Researcher: The target is an acylphosphatase from fruit flies of the Drosophilinae, and the binder is an antibody Fv, numbered sequentially along each chain.

Target sequence: MMQPAEQIFSCGFELFGRVQGVCLRKQTRDLATMNQVRGWVMNTDEGTVKGQLEGTLPKVNVLKFWLLNIGSPRSIIERAEFTPTKEITSHNFSRFSIRYHNVAATKKAI

Starting design: VH: EVQLVQSGAEVKKPGESLKISCKGSGYIFTYYLFGWVRQMPGKGLEWMGYINPGDGTTRYSEKFKVQVTISADKSISTAYLQWSSLKASDTAMYYCARYDDLDDESVPIMVWGQGTLVTVSS VL: DIVMTQTPLSLSVTPGQPASISCRSSQSLLDSYQDSLLHWYLQKPGQSPQLLIYEASNRFSGVPDRFSGSGSGTDFTLKISRVEAEDVGVYYCMQSGALPLTFGQGTKVEIK

Predicted structure:
Amino acid sequence: MMQPAEQIFSCGFELFGRVQGVCLRKQTRDLATMNQVRGWVMNTDEGTVKGQLEGTLPKVNVLKFWLLNIGSPRSIIERAEFTPTKEITSHNFSRFSIRYHNVAATKKAI
Amino acid sequence: EVQLVQSGAEVKKPGESLKISCKGSGYIFTYYLFGWVRQMPGKGLEWMGYINPGDGTTRYSEKFKVQVTISADKSISTAYLQWSSLKASDTAMYYCARYDDLDDESVPIMVWGQGTLVTVSS
Amino acid sequence: DIVMTQTPLSLSVTPGQPASISCRSSQSLLDSYQDSLLHWYLQKPGQSPQLLIYEASNRFSGVPDRFSGSGSGTDFTLKISRVEAEDVGVYYCMQSGALPLTFGQGTKVEIK
């Protein structure tokens, strides 16, 4: 039996404050996975946390609420920016993952 | 930009004490776990342990647990590796390394110091 | 402790030729999120280790696309599609799934 077509939504985010080094990426992945939300989260060079949420609208909204109002126990989220939540036709991600990037000075561009 | 800068090479005799240092810059020192890795001459890499520089808690590889002390002084963003009595078998290159989180020890190690060569010979 | 076994321990490669390095763990490195906590490092002569691949298959930023990782669970492979002179050094796999963190023995890659 085919299920009705699920509406899939995508929303980007960036968090400002005490958001790095406070297990925020891991807890975002934990909550996203629990809610069948796909996407990614990463630390930025600017000291923020950014990412992408992909899932059903109620589940994306659970993550948005948590990112805006709660965060990890040691985090202090002073500001959260979200892109407009948009419907998409198919999933871009198979799961929710943490992304890492090079922060060392001696390994800059190229 | 994140940098880890280690103290210079050491030449010591067995039985002497030693404290080597690693200074972190370009980030908030207390937000990340800080580890030490040994490489004996011609050998591979061995994880020694880490410190949480925020609260001073440590975890050690069982092999190194009673051999060394890992500490940090957060007021100067510096971690230390210390021996009370060196042995010839302590001759090695020692790297400091920064984790990319404080509460998640499963993250990959992404930033390394340049290494401190310790030579212990009679 | 999780034992990490690399093969081969040494490779001598003509420039422009491919290289392949295997790493096996004594137990599964899959976490509850289906990520393999296996990472690849390169230590160039006289340098500190540098991260190449994290979580089995993700290329770290700034790493050339000739490097790729594959595998899951206990069996992993690092491939270099065309070896260049700057790729010389010792390659290590490392697991972060359990303390103590453990490395493979290393694979020395040389140009012949």

Where does the antibody sit?

Modeller: It covers a largely basic site: the target loop from Arg18 to Cys23, a helix bearing Arg25, Lys26 and Arg29, and the stretch around Tyr100. The structures and outcomes here are all computed predictions, and none is a measurement.

Researcher: What comes of the first trial, heavy Ser106→Asn in CDR-H3?

Modeller: Predicted affinity rises, and the change is kept. Neither serine nor the longer asparagine holds a steady contact with the target at this stage. Elsewhere, heavy Tyr31 and Tyr32 come to rest against target Gly21, so the benefit may be indirect, perhaps through the way the loops settle.

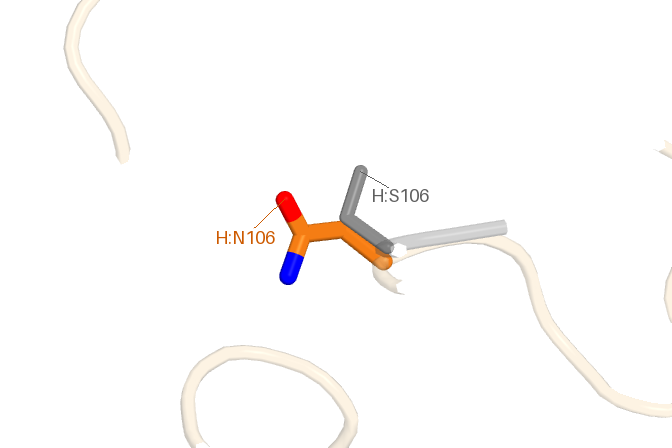
Heavy Ser106→Asn is shown with the old side chain in gray and the new in orange, with no target residue, otherwise blue, near enough to draw. Here and below, any dashes link polar atoms that lie close in one sampled model; the text follows the consensus of the predictions, so the two can differ.

Researcher: And heavy Pro108→Ala, in the same loop?

Modeller: By the model, this is less likely to bind than the best design so far, so proline stays. Proline lies against target Tyr100, and alanine loses that contact. The antibody also shifts, losing the hold of heavy Glu1 and Val2 on target Ala105 and Val103. The proline ring probably both supplies a surface for the tyrosine and stiffens the loop.

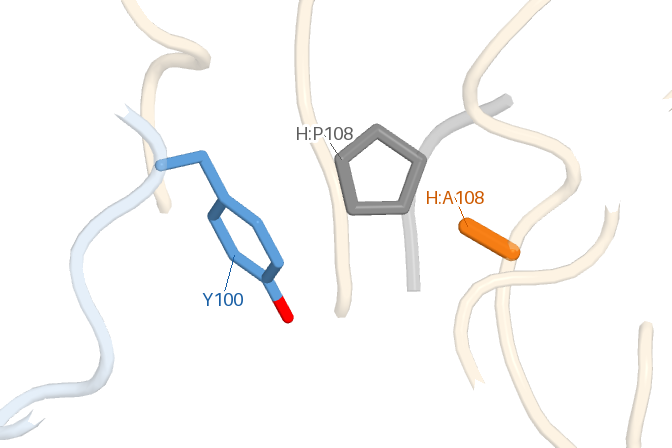
Heavy Pro108→Ala is shown beside target Tyr100.

Researcher: What about heavy Asp100→Gln with heavy Met110→Leu, both in CDR-H3?

Modeller: Predicted affinity is about level, and the pair is not adopted. Glutamine keeps the backbone hydrogen bond with target Arg25 but, being neutral, gives up the salt bridge. Both positions still lean on target Tyr100. Heavy Asp101 gains contacts with target Gly21 and Val22, which may offset losses that include the salt bridge from heavy Asp103 to target Arg74.

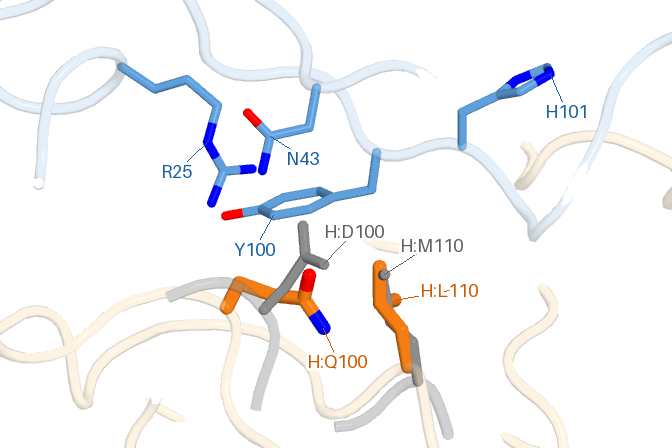
Heavy Asp100→Gln and Met110→Leu are shown with target Arg25, Asn43, Tyr100 and His101.

Researcher: How do heavy Tyr31→Glu in CDR-H1 and heavy Leu102→Trp in CDR-H3 fare?

Modeller: The model finds binding about as likely as before, so neither is carried forward. Glutamate forms a salt bridge with target Arg18 in place of tyrosine's hydrogen bond and packing. Tryptophan spreads over target Val22, Cys23 and Arg74, where leucine only grazes Gly21 and Arg74. However, heavy Asp103 loses its salt bridge to target Arg74, as does light Asp35 to target Arg29, so gains and losses may cancel.

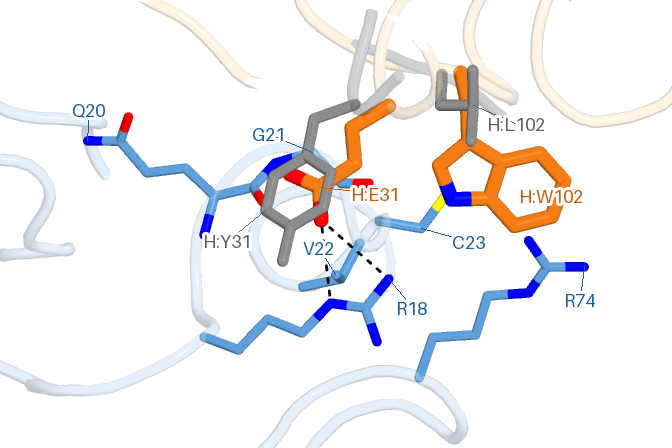
Heavy Tyr31→Glu and Leu102→Trp are shown with target Arg18, Gln20 through Cys23, and Arg74.

Researcher: And heavy Tyr31→Thr alone?

Modeller: Predicted affinity holds about steady, and tyrosine remains. Threonine still meets target Gly21 but loses the hydrogen bond and packing with target Arg18. That suggests the Arg18 contact contributes little.

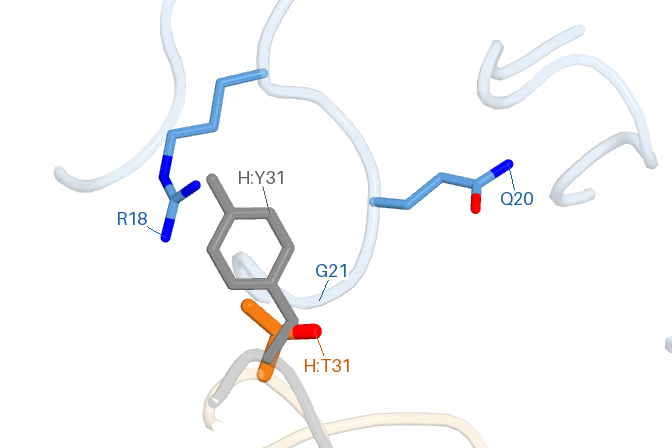
Heavy Tyr31→Thr is shown with target Arg18, Gln20 and Gly21.

Researcher: What happens with light Phe60→Thr and light Ser61→Tyr, in CDR-L2?

Modeller: Predicted affinity falls, and both are dropped. Phenylalanine lies along target Tyr100, His101 and Asn102, whereas the small threonine only brushes His101. The new tyrosine rests on target His101 but lacks serine's hydrogen bond to the Asn102 backbone. The start of the heavy chain loses contacts too. A looser fit along this target loop is a plausible cause, though either change could be responsible.

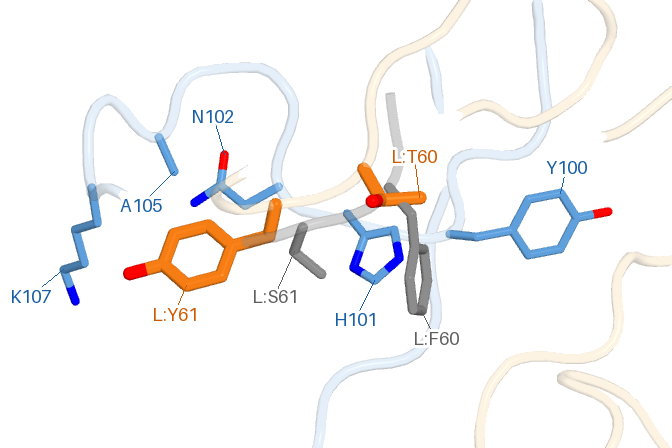
Light Phe60→Thr and Ser61→Tyr are shown with target Tyr100, His101, Asn102, Ala105 and Lys107.

Researcher: What about heavy Gly54→Asp in CDR-H2 with light Tyr33→Leu in CDR-L1?

Modeller: This variant is more likely to bind, by the model, and becomes the best design so far. The local contacts do not readily explain it. Leucine gives up tyrosine's contacts with target Arg29, Asp30 and Thr33, and aspartate only just reaches target Arg74, where glycine has no steady contact. Elsewhere, heavy Asp101 and Leu102 settle against target Gly21 as heavy Tyr31 and Tyr32 leave it, and Asp101 adds a hydrogen bond to the target Val22 backbone. Closer seating of CDR-H3 may help, but neither change can be credited alone.

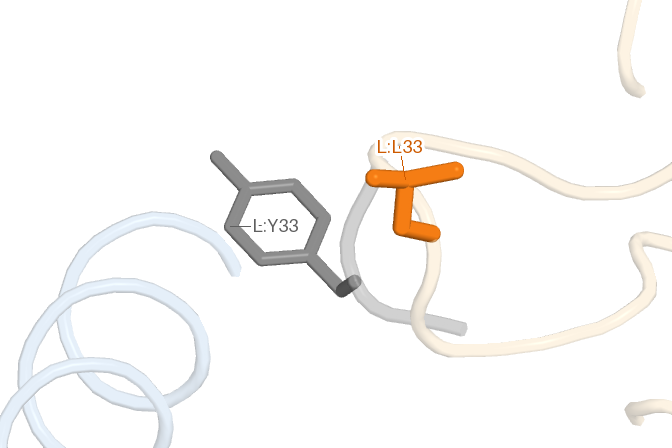
Light Tyr33→Leu is shown with the old binder laid onto the new pose and no target residue near enough to draw.

Researcher: And heavy Leu102→Asp with light Gln34→Gly in CDR-L1?

Modeller: Predicted affinity falls sharply, and the pair is discarded. Beforehand, leucine sits against target Gly21 and glutamine has no steady partner. The variant cannot be placed reliably, so its contacts are unknown. Another acid in an already acidic CDR-H3 may be unfavorable, or glycine may loosen CDR-L1.

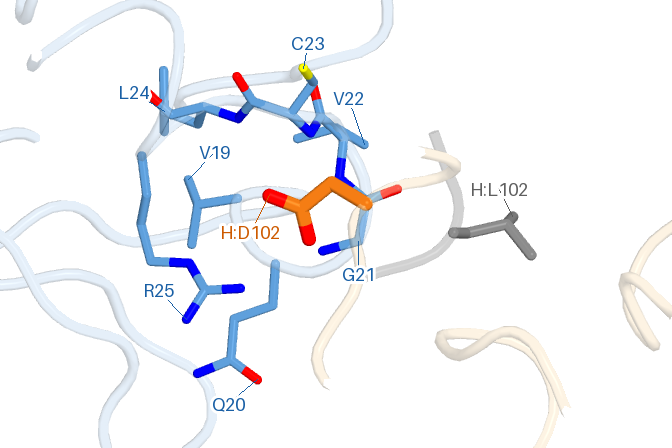
Heavy Leu102→Asp is shown laid onto the earlier design's pose, with target Val19 through Arg25.

Researcher: How does heavy Tyr31→Asp do with heavy Val107→Leu in CDR-H3?

Modeller: Binding becomes far less likely, by the model, and the best design so far stands. In that design, the tyrosine rests on target Arg18 and the valine on target Tyr100. No dependable arrangement emerges for the variant, so its contacts cannot tell us which change matters.

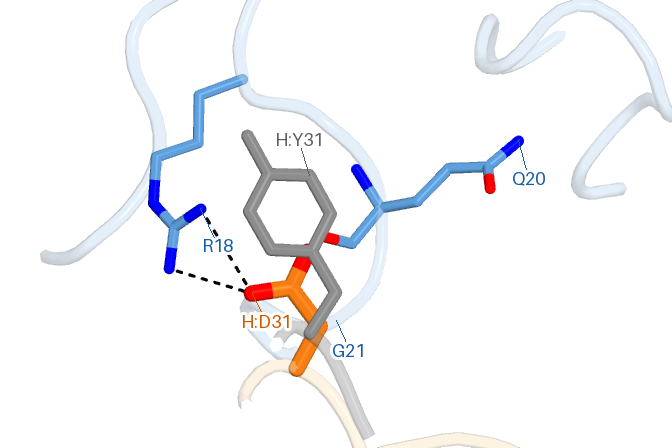
Heavy Tyr31→Asp is shown with target Arg18, Gln20 and Gly21.

Researcher: What of heavy Tyr32→Val in CDR-H1 and light Asp35→Gly in CDR-L1?

Modeller: They lower predicted affinity and are not kept. Valine cannot make tyrosine's hydrogen bond to target Gln20. Glycine loses aspartate's salt bridges to target Arg29 and Arg95, keeping only a faint contact with the latter. The antibody shifts, and CDR-H3 loses contacts at target Gly21. New packing elsewhere apparently fails to make up for the lost polar contacts.

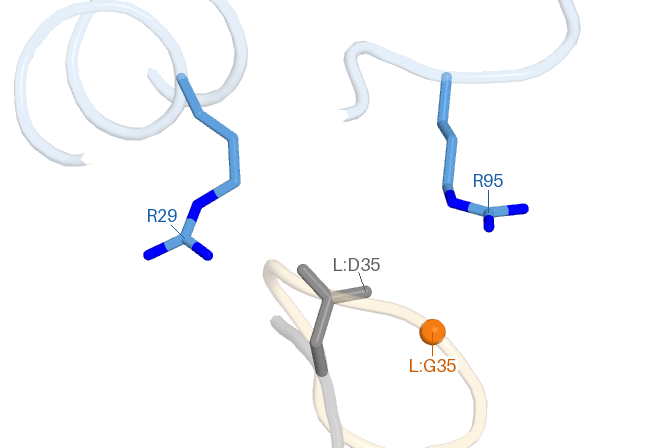
Light Asp35→Gly is shown with target Arg29 and Arg95.

Researcher: And heavy Asp100→Lys by itself?

Modeller: There is a large fall in predicted affinity, so aspartate stays. It pairs with target Arg25 and lies against target Tyr100, while the lysine variant has no trustworthy placement. Since glutamine is tolerated here in the earlier pair, losing the salt bridge is probably not the whole explanation. A long, positive side chain beside Arg25 is the likelier problem.

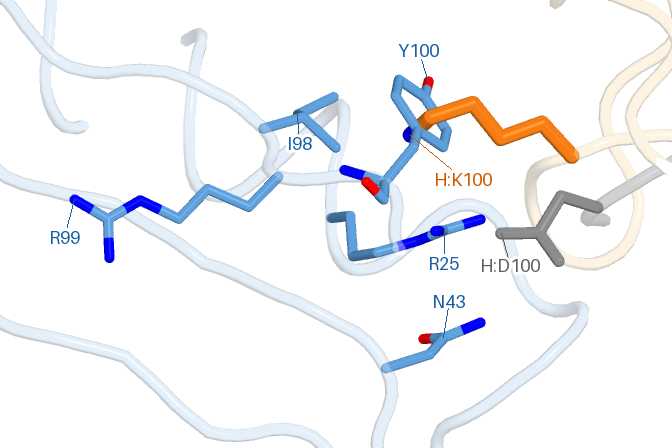
Heavy Asp100→Lys is shown laid onto the earlier design's pose, with target Arg25, Asn43, Ile98, Arg99 and Tyr100.

Researcher: What comes of heavy Phe34→Met in CDR-H1 with light Asp31→Tyr in CDR-L1?

Modeller: Predicted affinity rises, and both changes enter the best design so far. Light Asp31 forms a salt bridge with target Arg29. Tyrosine instead lies across target Lys26, Arg29 and Asp30 and hydrogen bonds to Asp30. An aromatic ring can cover the long carbon stems of lysine and arginine, which may suit this helix. Heavy position 34 has no steady target contact with either side chain, but an indirect contribution cannot be excluded.

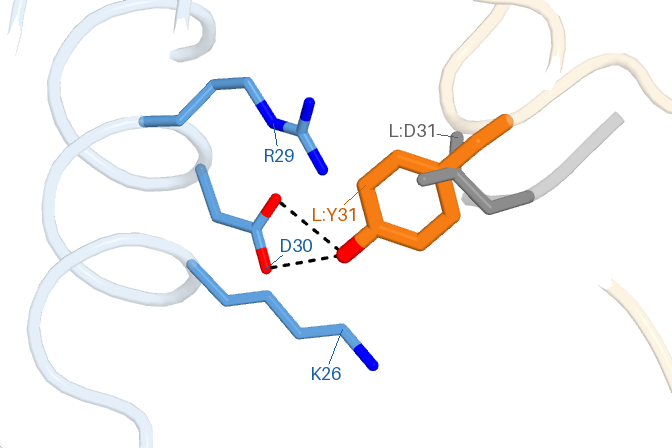
Light Asp31→Tyr is shown with target Lys26, Arg29 and Asp30.

Researcher: On this background, what do heavy Tyr31→Asp and heavy Val107→Leu do?

Modeller: Predicted affinity again falls steeply, and the pair is set aside. Aspartate replaces tyrosine's packing on target Arg18 with a salt bridge, and leucine, like valine, meets target Tyr100. Yet heavy Leu102 and Asp103 lose contacts around target Gly21 and Val22. Because heavy position 31 tolerates threonine, and glutamate in a pair, one inference is that the larger leucine displaces CDR-H3. No trial isolates it, however.

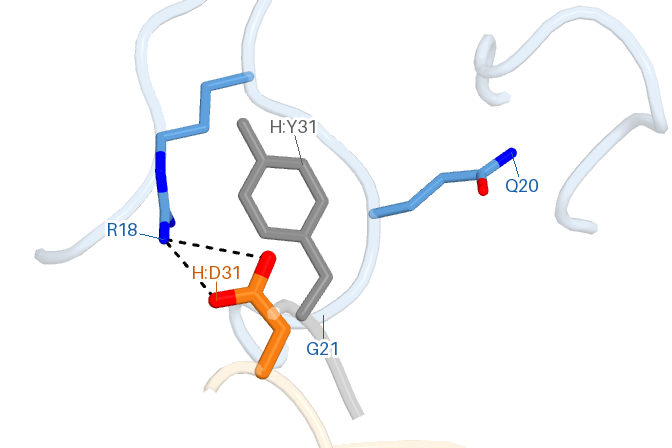
Heavy Tyr31→Asp is shown near target Arg18, Gln20 and Gly21.

Researcher: And heavy Asp101→Phe with heavy Asp104→Gln, both in CDR-H3?

Modeller: The model makes this variant far less likely to bind, so both aspartates remain. Heavy Asp101 hydrogen bonds to the backbone of target Val22 and Cys23 and pairs with Arg25, while heavy Asp104 pairs with target Lys26. The variant yields no reliable structure of the complex. Phenylalanine cannot make those hydrogen bonds and both charges disappear, which plausibly accounts for the fall.

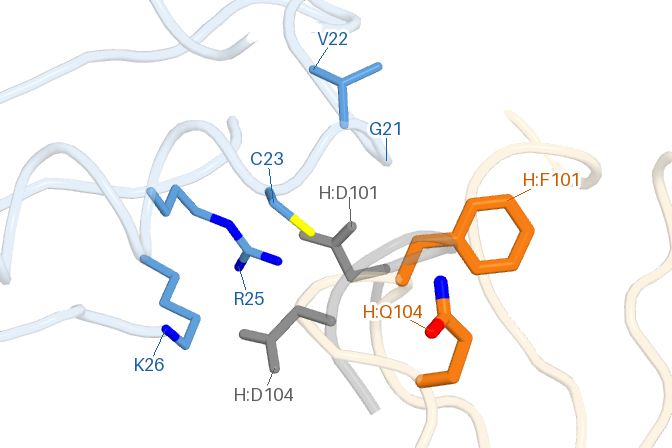
Heavy Asp101→Phe and Asp104→Gln are shown with target Gly21, Val22, Cys23, Arg25 and Lys26.

Researcher: Which design is best overall?

Modeller: The one combining heavy Phe34→Met, Gly54→Asp and Ser106→Asn with light Asp31→Tyr and Tyr33→Leu. Its predicted affinity is far above that of the start. The interface is modelled with confidence, and in it heavy Asn106 hydrogen bonds to target Lys26.

Final design: VH: EVQLVQSGAEVKKPGESLKISCKGSGYIFTYYLMGWVRQMPGKGLEWMGYINPDDGTTRYSEKFKVQVTISADKSISTAYLQWSSLKASDTAMYYCARYDDLDDENVPIMVWGQGTLVTVSS VL: DIVMTQTPLSLSVTPGQPASISCRSSQSLLYSLQDSLLHWYLQKPGQSPQLLIYEASNRFSGVPDRFSGSGSGTDFTLKISRVEAEDVGVYYCMQSGALPLTFGQGTKVEIK

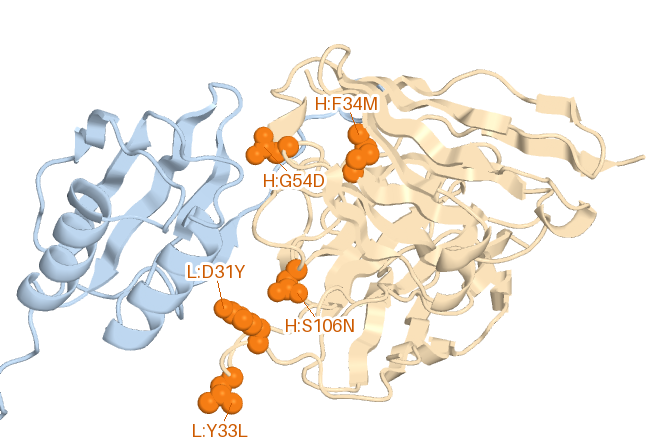
The whole final complex is shown with the target in pale blue, the binder in pale orange and the side chains that differ from the start as orange spheres.

Researcher: So what does this target want from a binder?

Modeller: The predictions favor an acidic CDR-H3 seated against target Gly21 to Cys23, with heavy Asp100 and Asp101 facing target Arg25, heavy Asp103 facing Arg74 and heavy Asp104 facing Lys26. Around target Tyr100 they favor nonpolar side chains: heavy Val107, Pro108 and Met110, and light Phe60. At the target helix they favor an aromatic light Tyr31, an acidic light Asp35 and a polar heavy Asn106. Heavy Tyr32 and light Ser61 add hydrogen bonds, while heavy position 31 seems more permissive.

They argue against a positive charge at heavy 100 and against trimming heavy Pro108 to alanine. With less certainty, because the changes come in pairs, they also disfavor an acid at heavy 102, extra bulk at heavy 107, a small residue at light 60, and removing the acids at heavy 101, heavy 104 or light 35.